# Mutating an antibody Fv against a Caulobacter toxin

Target, a Caulobacter toxin or one domain of it: MSGYRLSFLARRDIDDIRAYSKAQWGPRRAAAYLRDIQRAFDLVGSHPAAGRQDERLISVYRRHTVGSHVIFYRSASQMTLIVRILHQQMDPSSHL

Starting Fv, numbered sequentially along each chain: VH: QVQLVQSGAELKKPGSSVKVSCKASGYTFTDSFVNWVKQAPGQGLEWIGRIYTPDGDTHYNQDFKDKATLTVDKSTNTAYMELSSLRSEDTAVYYCARNPNMYRLDWGQGTLVTVSS VL: DIQMTQSPSTLSASVGDRVTITCKASENVYRFLSWYQQKPGKAPKLLIYGISTLETGVPSRFSGSGSGTDFTLTISSLQPDDFATYYCGQTLSPPLTFGQGTKVEVK

In silico complex, binder last:
């Protein structure tokens, strides 16, 4: 059973998303959104093929959309590495 | 590339109102906030408020809640700010600025509103 | 409300100088810190977002750094096109707030 881990930058992305969501919509809505993101991590950790390969990136990365964000991940030593979680309107080539 | 194009300069008398438009050119009036910012002559940037384009939900700076009214027309990709009961201290350049994501603002070219007798 | 304080308010410099502008937030703004350049009669132009990410087309002599509440914009070697007013701004929490501005002018 494969798990996942967050890169250093992905952990900072989560902290930013939590803070922003709380500031915009309050703690209840923010917690719900973070649970959706957590479920998406669990999905790509258990089923790495669930996301799509991003044609604009080097072929090692896959992407999975949750809400307004895109999870970028790859395989790493029997685990899924969550590399970044970027807003869907950000250019991933500038951040990967 | 997205551009925000604002309506032209306005010369107004005290007591009147003005409606400034901000149209997203090239397209996508996406799920984002449109912000409005005032810059009085020789002054810095002061946030007026914002509107969330999908549902029209607004948040105003308390200093502007009785001055500005923000609306959006999704069919034309246009946001509007109406300033009421104009006074000389409302003379400023007014910018629209959108949040395409949580980290940045992209600015329109500005609209000079001049209020004088 | 999150207050943003820039320093200095005015900076005299020569072409080729290293220029440093600081911005302090009254509370943690995470990476929701951006820098804008404004020339007279023009709209603010985004230079840097997310503390340190350069916008497309912005010269590499511009850099941003910092964390939490303390942030710095650096111009490594000032060019004639860089004489302008610079603002930091936070996008975390309404009301959105900006520093008072730093005017970089010819020495």

All structures here are computed, and every effect comes from comparing predicted interfaces rather than from measurement.

## 1. Light R31D

Light Arg31, in CDR-L1, forms salt bridges with target Asp13 and Asp16 and packs on Arg12 and Asp16, though it also lies near the like charges of Arg12 and Arg84. Aspartate is predicted to impair binding severely, and no reliable pose emerges. Repulsion from the target's aspartates probably outweighs any attraction to its arginines.

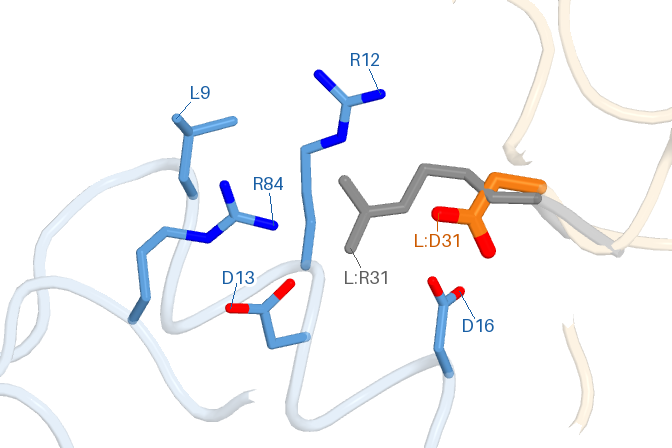
Light R31D overlaid on the parent pose near target Arg12, Asp13 and Asp16, with the old side chain gray, the new one orange and target residues blue. These views use one predicted model apiece and draw its polar contacts as dashes; some don't hold up in repeat predictions, and the text doesn't count them.

## 2. Heavy R50Q and light Y30F

Heavy Arg50, in CDR-H2, hydrogen bonds to target Gln24, and light Tyr30, in CDR-L1, rests on target Ala19. The candidate is predicted to bind far worse, with its placement uncertain. Glutamine may be too short to reach Gln24, or the tyrosine hydroxyl may matter, but the pair cannot separate these explanations.

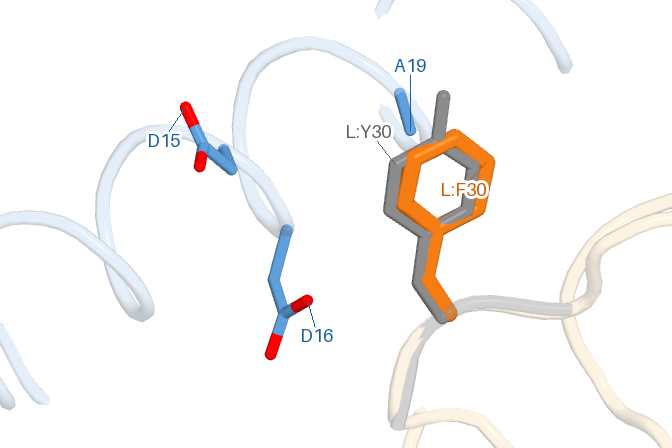
Light Y30F overlaid on the parent pose beside target Asp15, Asp16 and Ala19.

## 3. Light F32W and light P94I

Light Phe32, in CDR-L1, lies against target Asp16 and Tyr20, while light Pro94, in CDR-L3, only grazes Gln24. The modelled interface deteriorates sharply, leaving no trustworthy pose. Tryptophan could crowd the target helix, and removing proline could reshape CDR-L3.

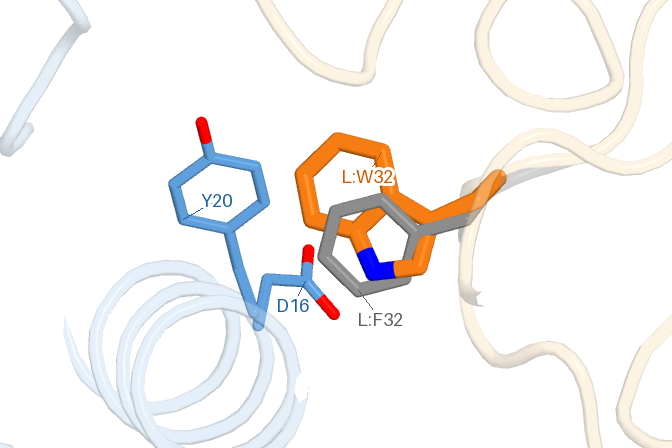
Light F32W beside target Asp16 and Tyr20.

## 4. Heavy P100S and light R31L

Heavy Pro100, in CDR-H3, brushes target His87 and Gln89, and light Arg31 pairs with target Asp13 and Asp16. This candidate scores far below the parent sequence and does not dock convincingly. Leucine cannot form salt bridges, so Arg31 is the natural suspect given candidate 1, although serine may contribute.

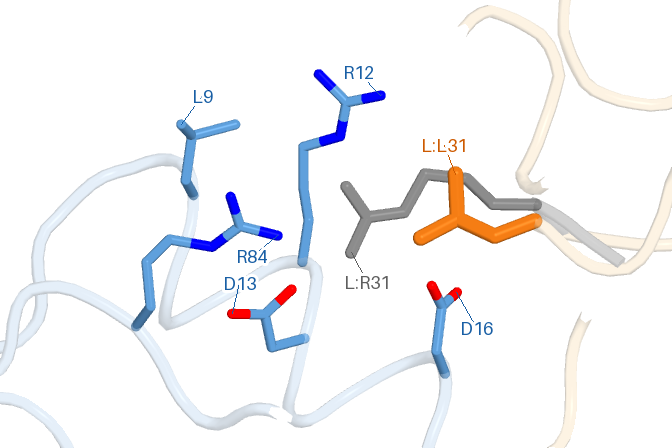
Light R31L overlaid on the parent pose near target Arg12, Asp13 and Asp16.

## 5. Heavy P100L

Heavy Pro100, with its faint contact to target His87 and Gln89, now changes alone. Leucine is predicted to improve binding greatly, and this becomes the parent sequence.

Leu100 itself still only skims those residues. Elsewhere, heavy Phe33 gains packing on target Gln24, while light Tyr49 loses its hydrogen bond and packing with target His95. These contacts do not readily explain the gain. Perhaps leucine lets CDR-H3 settle into a shape that seats the Fv better.

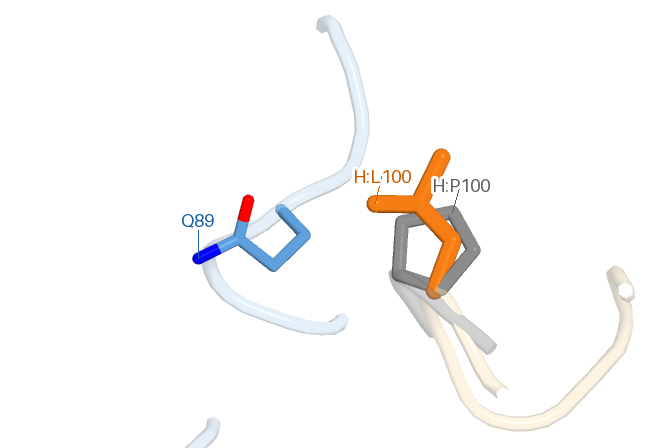
Heavy P100L beside target Gln89.

## 6. Heavy L100V and light L92I

Heavy Leu100 sits at the fringe of target His87 and Gln89. Light Leu92, in CDR-L3, packs on target Ala19 and hydrogen bonds to Gln24 through its backbone. Together the mutations are predicted to be harmful.

Val100 remains peripheral, while Ile92 keeps the backbone bond and adds packing on target Tyr20 and Ala23, so the contacts do not account for the loss. Both new residues branch close to the backbone, which might strain either loop.

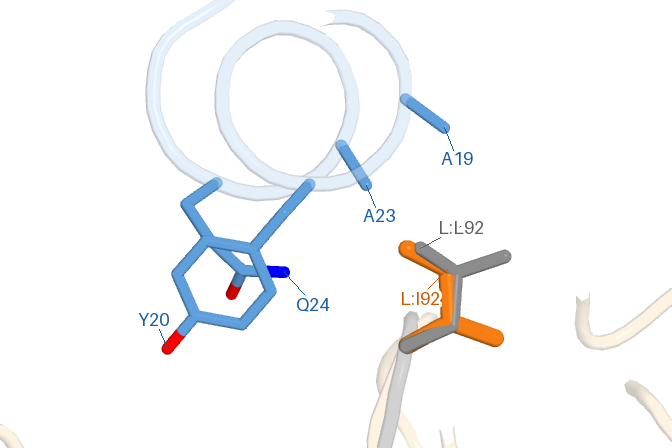
Light L92I among target Ala19, Tyr20, Ala23 and Gln24.

## 7. Light Y30H and light F32K

In the parent sequence, light Tyr30 covers target Asp15 and Ala19, and light Phe32 covers Asp16 and Tyr20. Replacing both is predicted to impair binding drastically, and the model finds no dependable pose. Lysine might seem suited to Asp16, but this helix face probably needs broad aromatic packing at one or both positions.

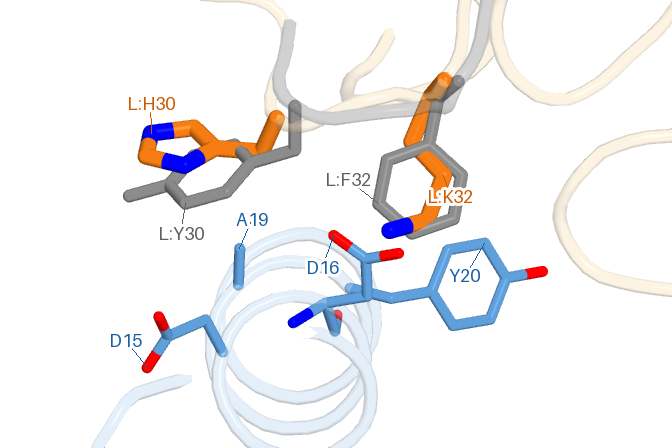
Light Y30H and F32K overlaid on the parent pose along target Asp15, Asp16, Ala19 and Tyr20.

## 8. Heavy M102Y

Heavy Met102, in CDR-H3, nestles against target Ile17 and Tyr20. With tyrosine, the modelled interface deteriorates. The ring keeps Tyr20 and reaches target His69 and His87 but gives up Ile17, and neighbouring heavy Tyr103 stops packing on Asp16. Flexible methionine likely fits a hydrophobic spot that the rigid ring cannot.

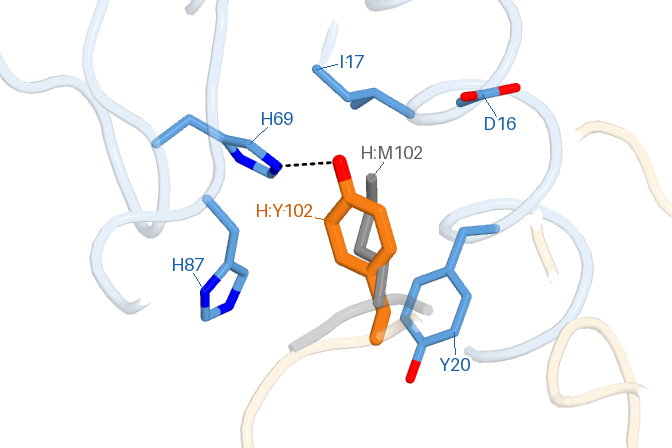
Heavy M102Y among target Ile17, Tyr20, His69 and His87.

## 9. Heavy F29Y and heavy N101H

Heavy Phe29, in CDR-H1, has no consistent target contact, while heavy Asn101, in CDR-H3, packs on target His87 and Met90. The candidate is predicted to bind better, and both mutations enter the parent sequence.

Tyr29 still makes no lasting contact. His101 keeps both partners and adds target Gln89, against which heavy Leu100 now packs too. The imidazole plausibly covers this strand and loop more fully than the smaller amide, though neither mutation is tested alone.

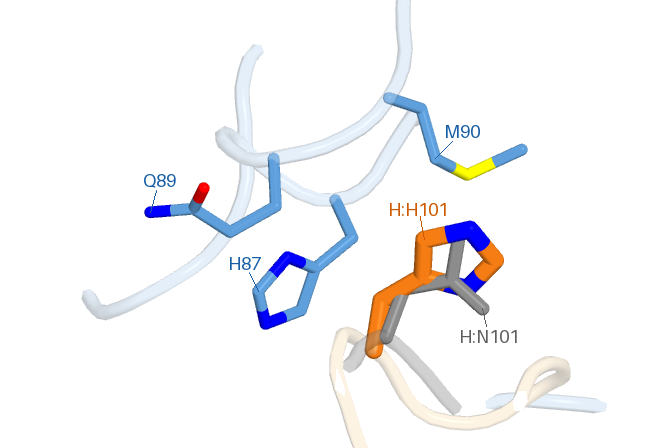
Heavy N101H against target His87, Gln89 and Met90.

## 10. Heavy Y103H

Heavy Tyr103, in CDR-H3, hydrogen bonds to target Asp16 and packs on Asp16 and Met90. Histidine is predicted to be very harmful. It packs on and hydrogen bonds to target Tyr20 instead, losing both original partners. The shorter side chain apparently cannot span the gap between the helix and the Met90 loop.

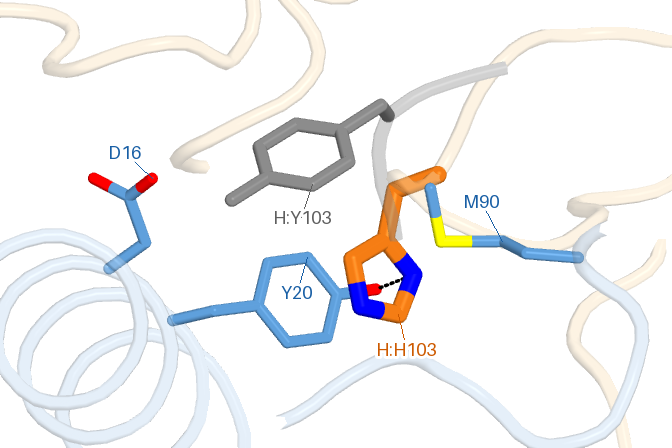
Heavy Y103H near target Asp16, Tyr20 and Met90.

## 11. Heavy Y29L

Heavy Tyr29 has no stable partner on the target. Leucine is predicted to be harmless but no improvement, so tyrosine stays. Leu29 makes no regular contact either, which suggests the interface does not need a ring here.

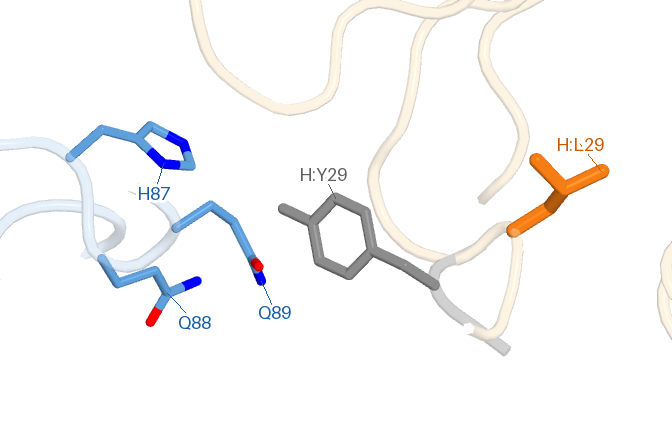
Heavy Y29L with target His87, Gln88 and Gln89.

## 12. Heavy R50K and heavy L100V

Heavy Arg50 hydrogen bonds to target Gln24, and heavy Leu100 now packs on Gln89. The candidate scores below the parent sequence.

Lys50 preserves the hydrogen bond, but Val100 hardly reaches the target, and light Leu92 loses target Ala23. New contacts, from heavy Met102 to Asp16 and salt bridges from light Arg31 to Asp13 and Asp16, do not compensate. Since L100V also appears in candidate 6, valine may simply be too short, although it is never isolated.

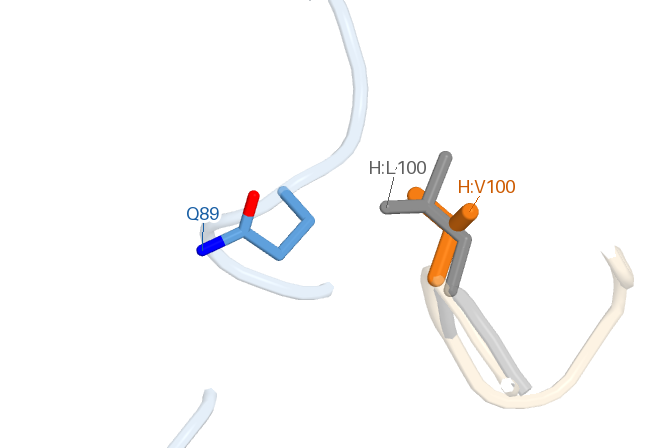
Heavy L100V beside target Gln89.

## 13. Light Y49F

Light Tyr49, a framework residue, by now only brushes target His95. Removing its hydroxyl leaves predicted binding essentially unchanged, and the mutation is not kept. Phe49 has no persistent contact. The His95 hydrogen bond already disappeared in candidate 5, so there is probably little to lose.

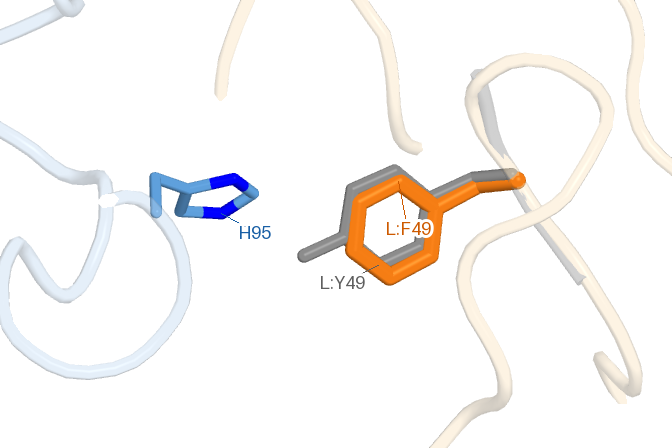
Light Y49F near target His95.

## 14. Heavy Y29R

Heavy Tyr29, still without a steady contact, becomes a long, charged residue. The candidate scores about level with the parent sequence, which is retained.

Arg29 reaches target Gln89, light Tyr30 picks up Asp15, and light Arg31 regains salt bridges to Asp13 and Asp16, while light Leu92 loses Ala23. Added contacts evidently need not improve the prediction.

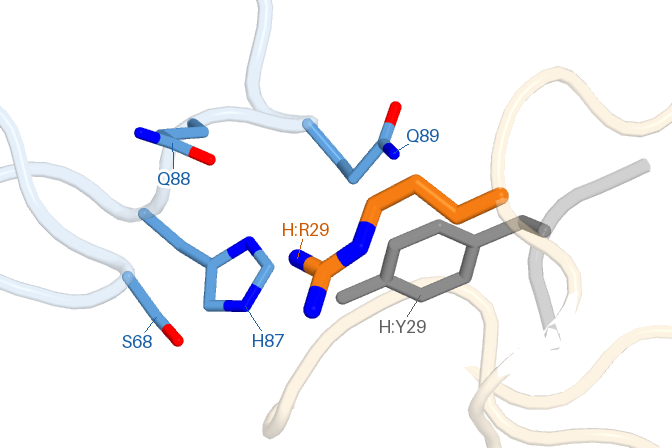
Heavy Y29R near target His87, Gln88 and Gln89.

## 15. Heavy F33S and light Y30F

Heavy Phe33, in CDR-H1, packs on target Gln24 and Trp25, and light Tyr30 rests on Ala19. The pair is predicted to bind much worse, and no credible pose is found. Serine would strip an aromatic surface from the target helix. However, Y30F is shared with candidate 2, so the missing hydroxyl could also be responsible.

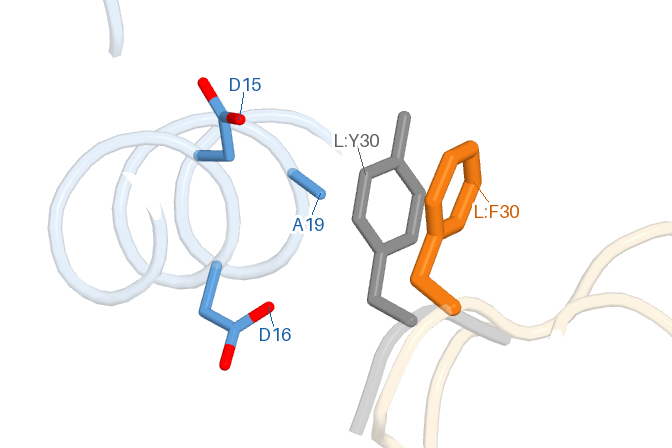
Light Y30F overlaid on the parent pose next to target Asp15, Asp16 and Ala19.

## 16. Heavy Y103F and light L92G

Heavy Tyr103 hydrogen bonds to target Asp16 and packs on it and Met90. Light Leu92 lies across target Ala19, Tyr20 and Ala23, with its backbone bonded to Gln24. The modelled interface deteriorates badly, with no well-defined pose. Phenylalanine lacks the hydroxyl that Asp16 likely accepts a bond from, and glycine removes the leucine's packing, so either could be costly.

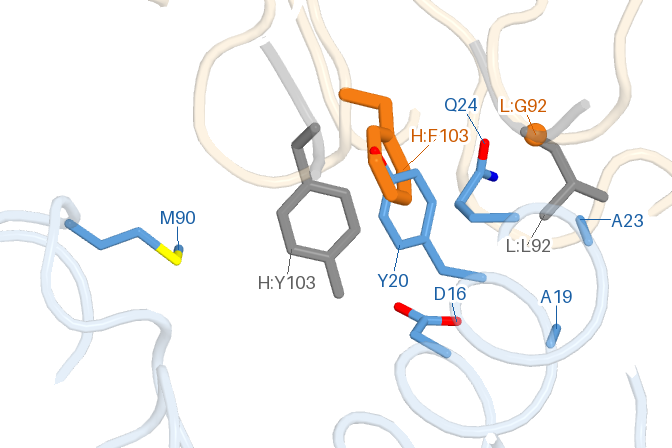
Heavy Y103F and light L92G overlaid on the parent pose around target Asp16, Ala19, Tyr20, Ala23, Gln24 and Met90.

## What the predictions favor

The best design is candidate 9, carrying heavy F29Y, P100L and N101H. It has a confidently modelled interface and is predicted to bind far better than the start.

Final sequence: VH: QVQLVQSGAELKKPGSSVKVSCKASGYTYTDSFVNWVKQAPGQGLEWIGRIYTPDGDTHYNQDFKDKATLTVDKSTNTAYMELSSLRSEDTAVYYCARNLHMYRLDWGQGTLVTVSS VL: DIQMTQSPSTLSASVGDRVTITCKASENVYRFLSWYQQKPGKAPKLLIYGISTLETGVPSRFSGSGSGTDFTLTISSLQPDDFATYYCGQTLSPPLTFGQGTKVEVK

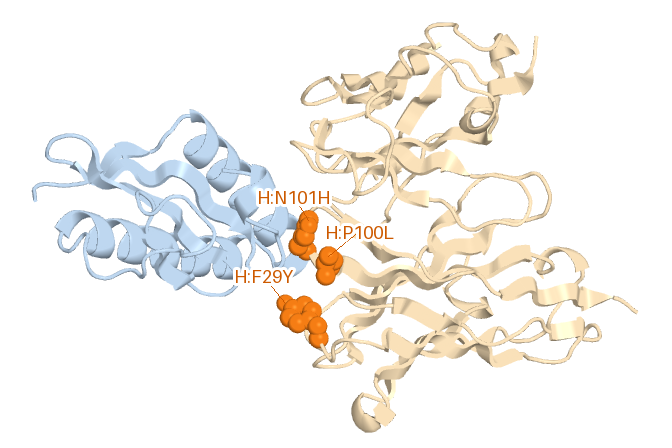
The final complex, with the target pale blue, the binder pale orange and side chains that differ from the start as orange spheres.

Along the target's helical stretch from Arg12 to Trp25, the predictions favor aromatic and hydrophobic cover: light Tyr30 on Ala19, light Phe32 on Asp16 and Tyr20, light Leu92 on Ala19, Tyr20 and Ala23, and heavy Phe33 on Gln24 and Trp25. They also favor a long hydrogen bond donor at heavy 50 for Gln24. Support for these comes from paired mutations, so it is tentative. Arginine is favored at light 31 near Asp16, even though the final model lacks its salt bridges.

In CDR-H3, the predictions favor leucine at 100 and histidine at 101 against the target's His87 to Met90 segment, flexible methionine at 102 against Ile17 and Tyr20, and tyrosine at 103 linking Asp16 to Met90. Heavy 29 and light 49 tolerate the substitutions tried.

The clearest things to avoid are a negative charge at light 31, a bulky ring at heavy 102 and a shorter side chain at heavy 103. Valine at heavy 100 and loss of tyrosine at light 30 also look risky, though neither is tested alone.